The target is a TGS domain-containing protein from Anaerolineae.

Target sequence: MRFLEVHLTLHGILRDYLPRPAKGKTTLTLPEGATIEDVCEQLKIKQTVSAAVGGVQVENNHVLQDGDEVQMFRMIGGG

Starting nanobody, numbered sequentially along the chain: QVQLVESGGGSVQPGGSLRLSCVVSGYTSNLFLSGWFRQVPGKGLEWVSGILTVSGRAYYADSVKGRFTISQDNAKNTVYLQMNSLKPEDTAMYYCAAVLWDYDTGKPPTYWGKGTQVTVSS

A model of the two together, with the target as the first chain:
Amino acid sequence: MRFLEVHLTLHGILRDYLPRPAKGKTTLTLPEGATIEDVCEQLKIKQTVSAAVGGVQVENNHVLQDGDEVQMFRMIGGG
Amino acid sequence: QVQLVESGGGSVQPGGSLRLSCVVSGYTSNLFLSGWFRQVPGKGLEWVSGILTVSGRAYYADSVKGRFTISQDNAKNTVYLQMNSLKPEDTAMYYCAAVLWDYDTGKPPTYWGKGTQVTVSS
Repeated sequence: MRFLEVHLTLHGILRDYLPRPAKGKTTLTLPEGATIEDVCEQLKIKQTVSAAVGGVQVENNHVLQDGDEVQMFRMIGGG
Repeated sequence: QVQLVESGGGSVQPGGSLRLSCVVSGYTSNLFLSGWFRQVPGKGLEWVSGILTVSGRAYYADSVKGRFTISQDNAKNTVYLQMNSLKPEDTAMYYCAAVLWDYDTGKPPTYWGKGTQVTVSS
């Protein structure tokens, strides 16, 4: 299937981009080729984030794969 | 209830063009991702194209890049697939799919249309 499923966890203040019952976690359905940046745009996250996939830090242009475990953090010191 | 209605299918000769439309009705305003899939006789379901509704960013399977264009009109909850330079191998039933943004479930539901037939033959 070329719609991908990724499991997103937002940490700290980023949790405010999801409803409270979600507790900062959601499953997203994305097209093949979607990136970390696409997730941010879709969730209307305008601030700069730090992202990890499978516990490994990635750049925001990282292309996602089906089943990816994505975590996002507010950038330290910037804000 | 969410309903997807495809239209615009038909028969064309190789090299021709068709434009598919998909209207999403029912629950409004939460459309997250729209796309097109196709089923070729004797094969499973194949993804063709997708569009993220907020960014408008479009994605394509390699087999259709450069020939097909997906677009949307969010005011009408409608997604389009412009198919140019059609080939006999594009013959398939084309299905619209829509994913609504539902934070309350652990898995956002995908809704499907009934399909519209595209036939490319000389």

Every structure and every effect on binding described here is a computed prediction, and none is a laboratory measurement.

## Mutant 1

Problem: Is P108->S/P109->S, in the nanobody's CDR3, likely to strengthen binding?

Solution: Yes, likely by a wide margin, and this mutant becomes the parent. The contacts do little to explain it. P108 rests against target T27, whereas S108 only grazes T27 and T29, and position 109 has no steady contact either way. Elsewhere, binder A97 gains target F3, while binder W47 and Y103 lose target R2 and P19. Removing two rigid prolines may let the loop settle more comfortably.

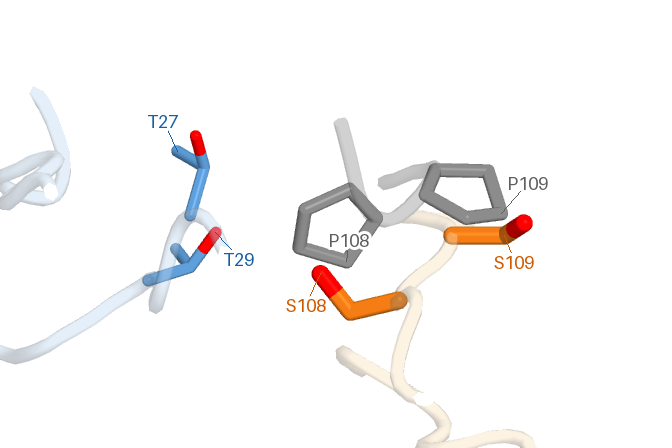
P108->S/P109->S beside target T27 and T29, with old side chains in gray, new ones in orange and target residues in blue. Each close-up shows one of several predicted models, with close polar atoms joined by dashes; a bond that most other predictions lack is treated as absent in the text.

## Mutant 2

Problem: Does L33->Y/T53->D raise, lower or preserve predicted binding?

Solution: It lowers it sharply, and no reliable binding pose emerges. In the parent, L33 of CDR1 nestles among target F3, T29, L30 and P31, while T53 of CDR2 only brushes target Q42. Tyrosine may be too bulky for that niche, or aspartate unwelcome near the target's acidic helix.

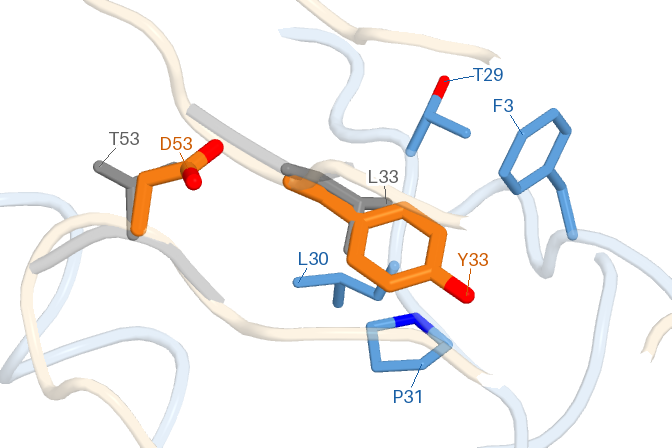
L33->Y/T53->D with target F3, T29, L30 and P31.

## Mutant 3

Problem: Is predicted binding better after S34->V/K107->S, or not?

Solution: Not better; it is about unchanged, so the parent stays. Before and after, position 34 in CDR1 hardly reaches target F3, and position 107 in CDR3 hardly reaches target T26. Such marginal involvement probably explains why adding a hydrophobic side chain and removing a charge matter so little.

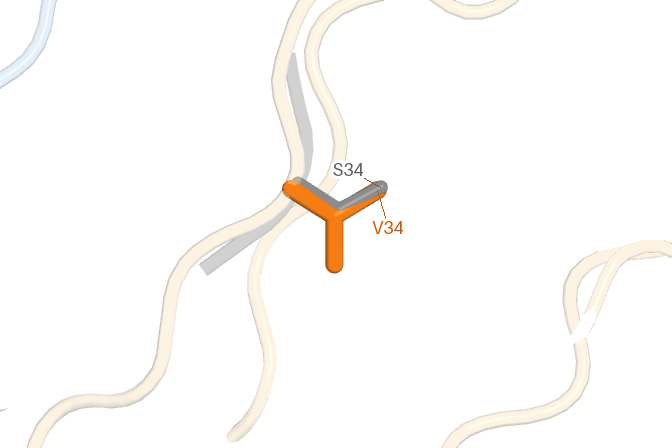
S34->V, with no target residue near enough to be drawn.

## Mutant 4

Problem: Is T53->V/R57->E, in CDR2, likely to strengthen binding?

Solution: No, it probably weakens it greatly, and the model cannot place the binder with confidence. The parent's R57 forms salt bridges with target D38 and E41, while T53 is peripheral. Glutamate would turn that attraction into repulsion, making it the likelier cause, although the valine is not tested alone.

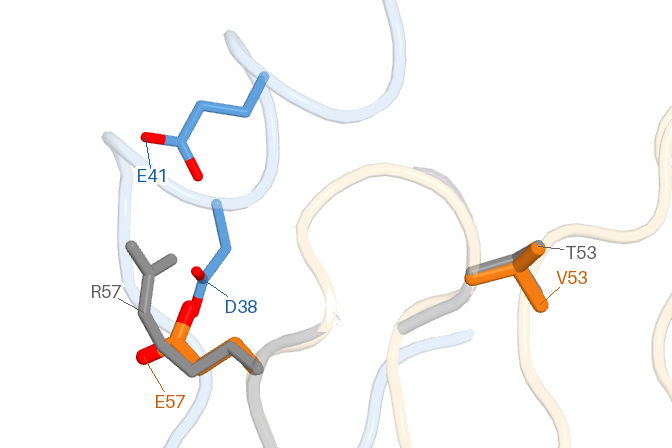
T53->V/R57->E laid onto the parent's pose, with target D38 and E41.

## Mutant 5

Problem: Does F32->Q/V99->Y raise, lower or preserve predicted binding?

Solution: It lowers it steeply, leaving no trustworthy pose. F32 of CDR1 lies against target Q42 and makes a backbone hydrogen bond to it, and V99 of CDR3 sits on target F3 and T29. Making the first polar and the second much larger could spoil either fit.

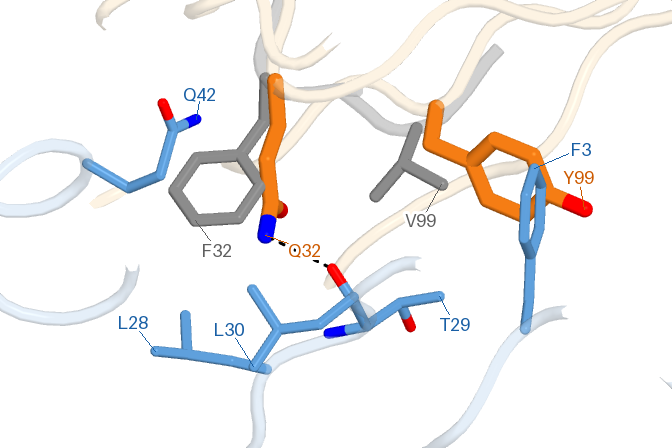
F32->Q/V99->Y with target F3, L28, T29, L30 and Q42.

## Mutant 6

Problem: Is predicted binding better after Y59->F/G106->A, or not?

Solution: Better, yes, and this is the new parent. In CDR2, F59 gives up tyrosine's hydrogen bond to target D38 but still covers target P31, G33 and A34. In CDR3, A106 keeps the backbone hydrogen bond to target T26 and adds contact with target P19. Binder R57 loses its salt bridge to target E41 but leans onto D38, and binder W101 gains a hydrogen bond to target T26. Added nonpolar contact may outweigh the lost polar bonds, though neither mutation can take sole credit.

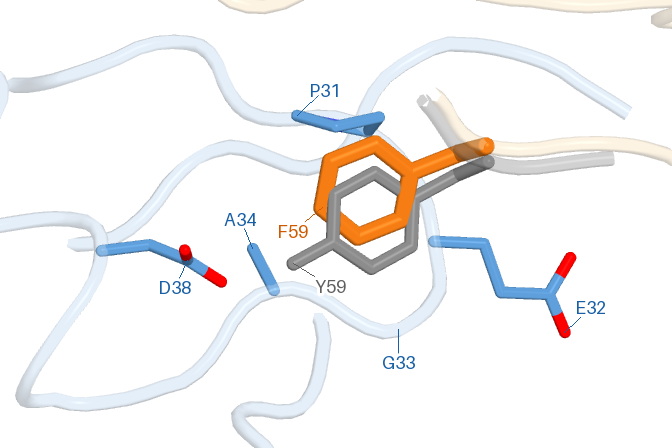
Y59->F with target P31, E32, G33, A34 and D38.

## Mutant 7

Problem: Is F32->M/G35->F, in CDR1, likely to strengthen binding?

Solution: No, it probably weakens it severely. M32 holds target Q42 but loses the ring's contacts with target L28 and L30. F35 reaches target F3 and P31, where glycine barely met F3, yet binder L33, W47 and V99 all lose F3. The new ring seems to displace three established partners.

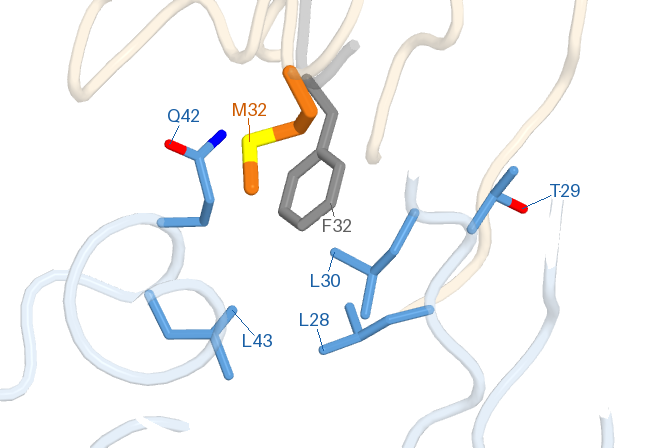
F32->M with target L28, T29, L30, Q42 and L43.

## Mutant 8

Problem: Does F59->M/A106->I raise, lower or preserve predicted binding?

Solution: It lowers it. M59 keeps target P31 and G33 but loses A34. I106 touches target P19, A22 and T26, but the backbone hydrogen bond to T26 disappears. A flat ring may cover the first patch better, and a small residue may let the CDR3 backbone approach the second.

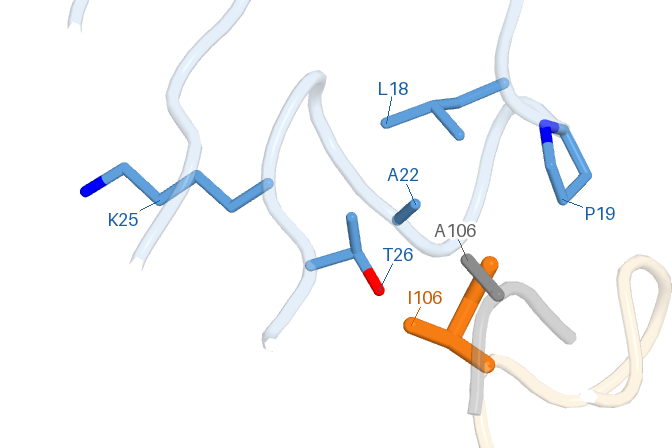
A106->I with target L18, P19, A22, K25 and T26.

## Mutant 9

Problem: Is predicted binding better after V99->Q/D104->Q, in CDR3, or not?

Solution: Not. It is far worse. Q99 hydrogen-bonds to target T29 but loses valine's contact with target F3, while position 104 only skims target P19 either way. This points to position 99, where a polar bond seems a poor trade for hydrophobic packing.

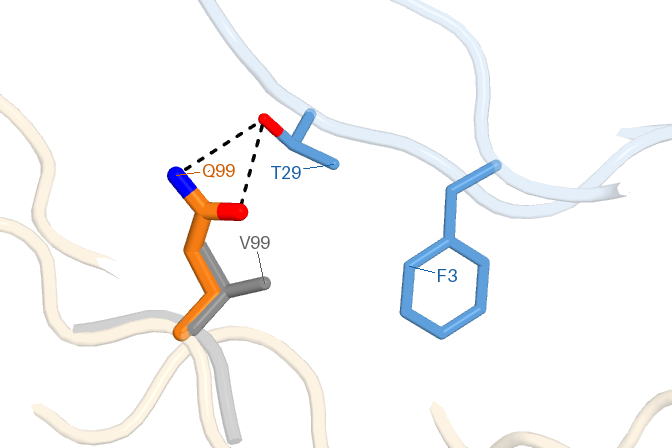
V99->Q with target F3 and T29.

## Mutant 10

Problem: Is F32->M/S55->N likely to strengthen binding?

Solution: No, a large loss is predicted. M32 again misses target L28 and L30. In CDR2, N55 forms hydrogen bonds to target D38 and E41 but gives up serine's backbone bond to target Q42. Binder V54 loses its own backbone bond to Q42, and binder L52 its contact there. The new bonds apparently cannot repay these losses.

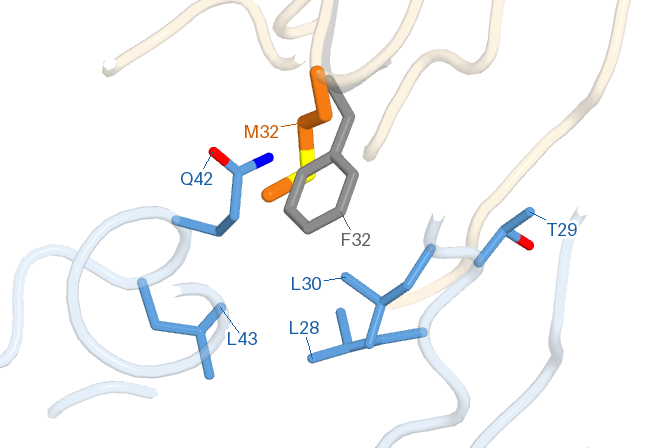
F32->M with target L28, T29, L30, Q42 and L43.

## Mutant 11

Problem: Does L33->N/F59->Y raise, lower or preserve predicted binding?

Solution: It lowers it greatly. N33 keeps target P31 and hydrogen-bonds to the backbone of target T29, but no longer packs against F3, T29 or L30. Y59 regains its bond to target D38 while slipping off P31 and A34, and binder W47 loses target F3. A polar amide probably suits leucine's hydrophobic niche poorly.

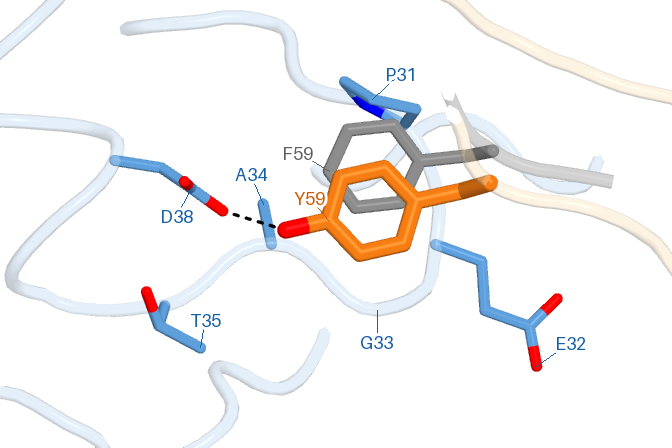
F59->Y with target P31, E32, G33, A34, T35 and D38.

## Mutant 12

Problem: Is predicted binding better after F32->A/S108->T, or not?

Solution: Not. It is much worse. A32 retains the backbone bond to target Q42 but none of the ring's packing on L28, L30 and Q42. T108, like serine, only grazes the target strand around T27 and T29, and binder A106 loses target P19. The missing ring is the likelier cause.

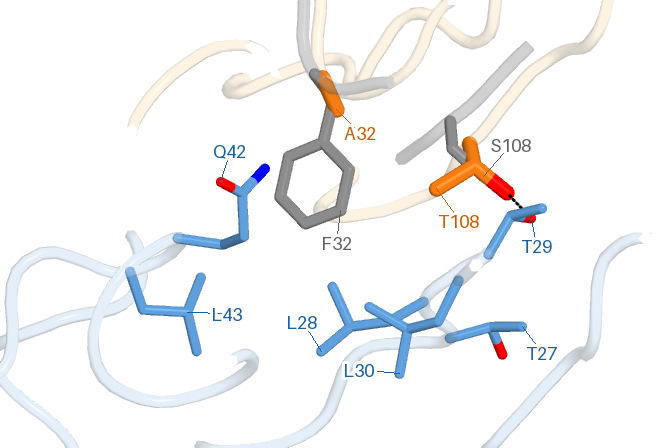
F32->A/S108->T with target T27, L28, T29, L30, Q42 and L43.

## Mutant 13

Problem: Is F32->Q/S108->L likely to strengthen binding?

Solution: No, it probably weakens it greatly. Q32 hydrogen-bonds to target Q42 but loses the ring's packing. L108 gains contact with target L28 and T29, while binder W101 loses its bond to target T26. Methionine, alanine and glutamine at 32 all accompany large predicted losses, which suggests the ring matters, although each comes with a second mutation.

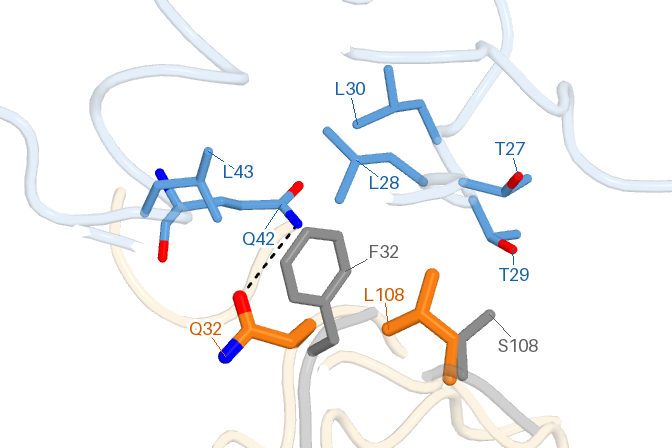
F32->Q/S108->L with target T27, L28, T29, L30, Q42 and L43.

## Mutant 14

Problem: Does L52->Y/Y103->N raise, lower or preserve predicted binding?

Solution: It lowers it sharply, with no dependable pose. L52 of CDR2 fits among target P31, D38 and Q42, and Y103 of CDR3 hydrogen-bonds to the backbone of target Q42. Tyrosine may overfill the first site, and asparagine may be too short for the second.

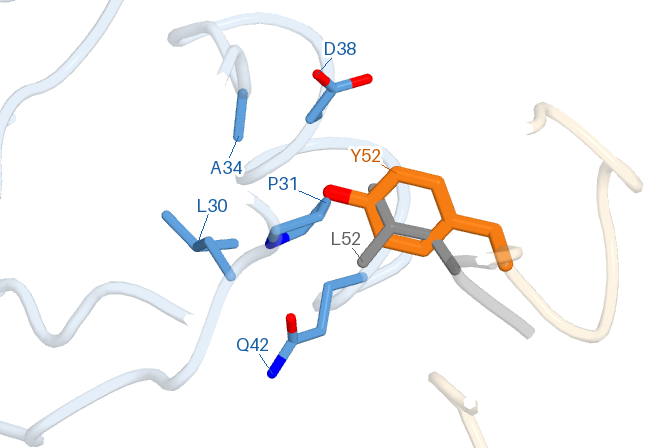
L52->Y with target L30, P31, A34, D38 and Q42.

## Mutant 15

Problem: Is predicted binding better after S34->L/W101->Y, or not?

Solution: Better, yes, and it becomes the parent. In CDR3, Y101 keeps tryptophan's hydrogen bond to target T26 and its packing on L28 and L43, though no longer on L18 or T26. Binder Y103 now reaches target L43, perhaps because the smaller ring leaves room. L34 has no steady target contact, where serine grazed F3, but could help indirectly by supporting CDR1.

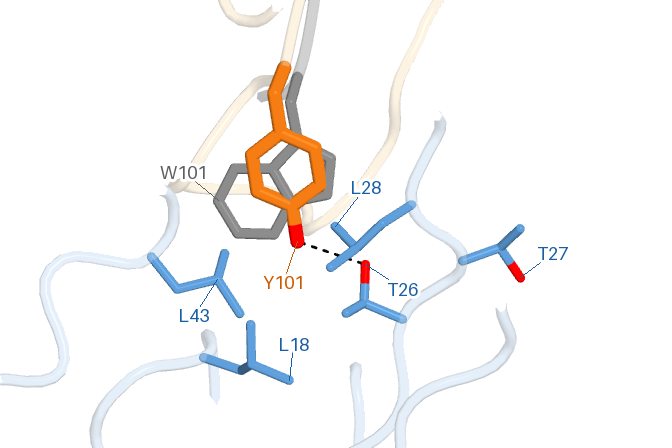
W101->Y with target L18, T26, T27, L28 and L43.

## Mutant 16

Problem: Is F59->Y/A106->G likely to strengthen binding?

Solution: No, it probably weakens it. Y59 recovers the hydrogen bond to target D38, and binder R57 the salt bridge to target E41, while G106 loses target P19. This reverses mutant 6 in a newer parent, and the comparison again favors phenylalanine with alanine despite their fewer polar bonds.

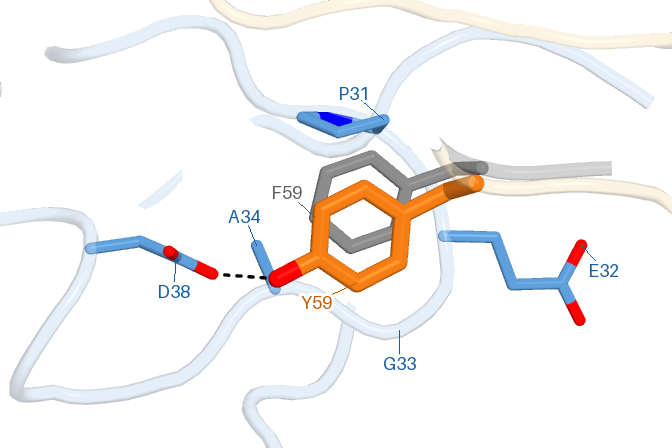
F59->Y with target P31, E32, G33, A34 and D38.

## Mutant 17

Problem: Does L52->Y/T105->A raise, lower or preserve predicted binding?

Solution: It lowers it drastically, and no convincing pose is found. T105 in CDR3 only brushes target P19, whereas L52 is wedged among target P31, D38 and Q42. Both mutants with Y52 lose their pose, which suggests there is no room for the ring.

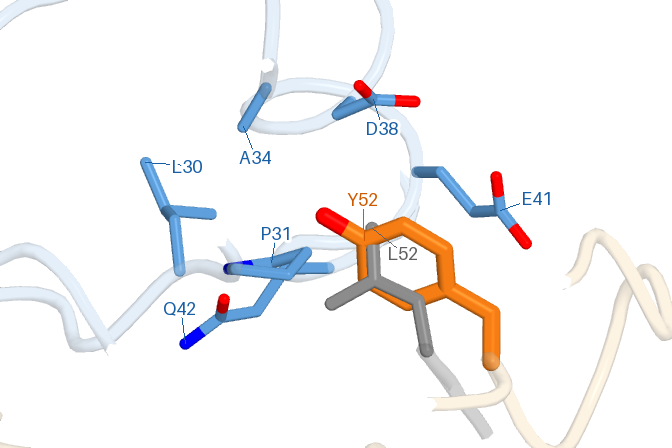
L52->Y with target L30, P31, A34, D38, E41 and Q42.

## Mutant 18

Problem: Is predicted binding better after V54->N/F59->Y, in CDR2, or not?

Solution: Not. It is worse. N54 keeps valine's contacts with target Q42 and adds a hydrogen bond to its backbone, and Y59 bonds to target D38. However, binder S55 loses target E41 and its backbone bond to Q42. The added bonds may come at the cost of the loop's fit.

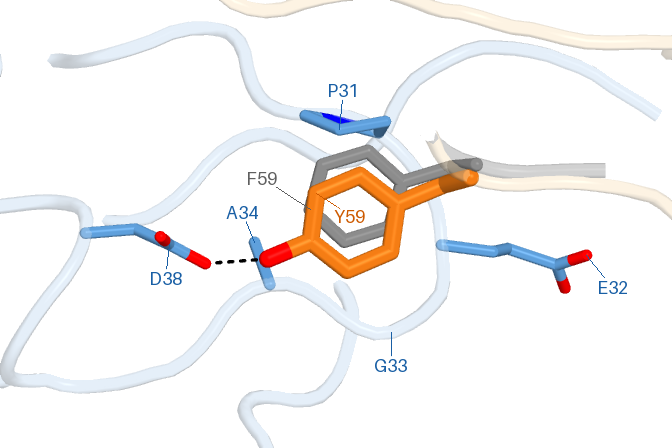
F59->Y with target P31, E32, G33, A34 and D38.

## Mutant 19

Problem: Is G35->S/F59->Y likely to strengthen binding?

Solution: No, it probably weakens it. S35 presses on target F3, which glycine hardly reached, and binder W47 loses F3, as in mutant 7. Y59 keeps its packing and bonds to target D38. Crowding at F3 is plausible, but every return to Y59 accompanies a predicted loss, so the tyrosine may contribute too.

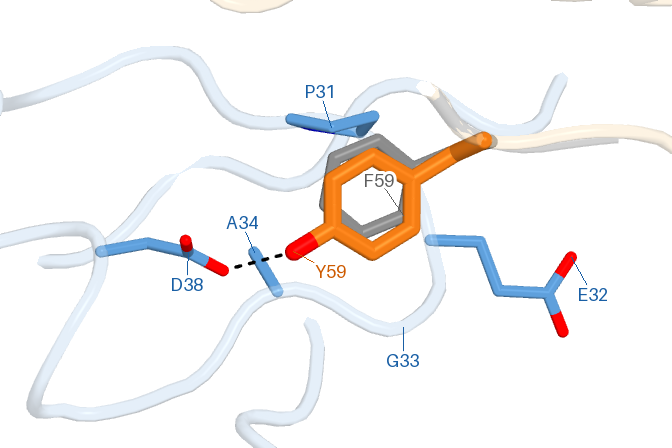
F59->Y with target P31, E32, G33, A34 and D38.

## What the target wants

The best design is mutant 15, carrying S34->L/Y59->F/W101->Y/G106->A/P108->S/P109->S. Its modelled interface is confident, and it is predicted to bind far better than the starting nanobody.

Final sequence: QVQLVESGGGSVQPGGSLRLSCVVSGYTSNLFLLGWFRQVPGKGLEWVSGILTVSGRAFYADSVKGRFTISQDNAKNTVYLQMNSLKPEDTAMYYCAAVLYDYDTAKSSTYWGKGTQVTVSS

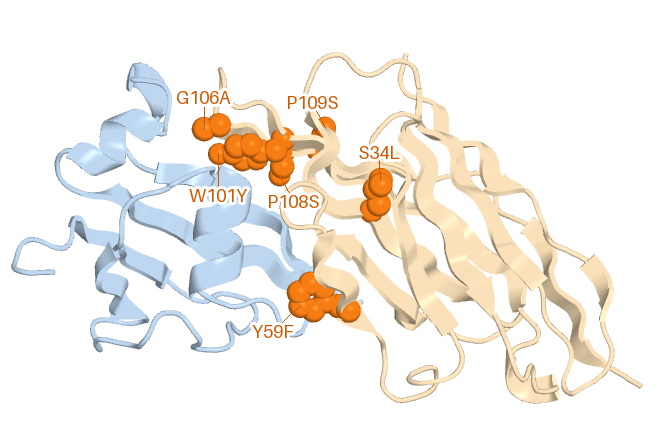
The final complex, with the target in pale blue, the binder in pale orange and side chains that differ from the start as orange spheres.

The predictions favor snug hydrophobic cover of target F3, supplied by binder L33, F37, W47, A97 and V99, with glycine at 35 leaving them room. Around target P31, they favor leucine at binder positions 33 and 52 and phenylalanine at 59.

At the target's helix, they favor binder F32 against Q42, backbone hydrogen bonds to Q42 from binder F32, V54 and S55, and a positive R57 opposite target D38. In CDR3, they favor tyrosines at 101 and 103 against target L43, a small alanine at 106 beside target P19 and T26, and serines in place of the prolines at 108 and 109.

They disfavor tyrosine at binder positions 33, 52 and 99, polar amides at 32, 33 and 99, and a negative charge at 57. Because the mutations come in pairs, these individual preferences remain inferences. Across the mutants, a new hydrogen bond generally fails to make up for lost hydrophobic packing in the predictions.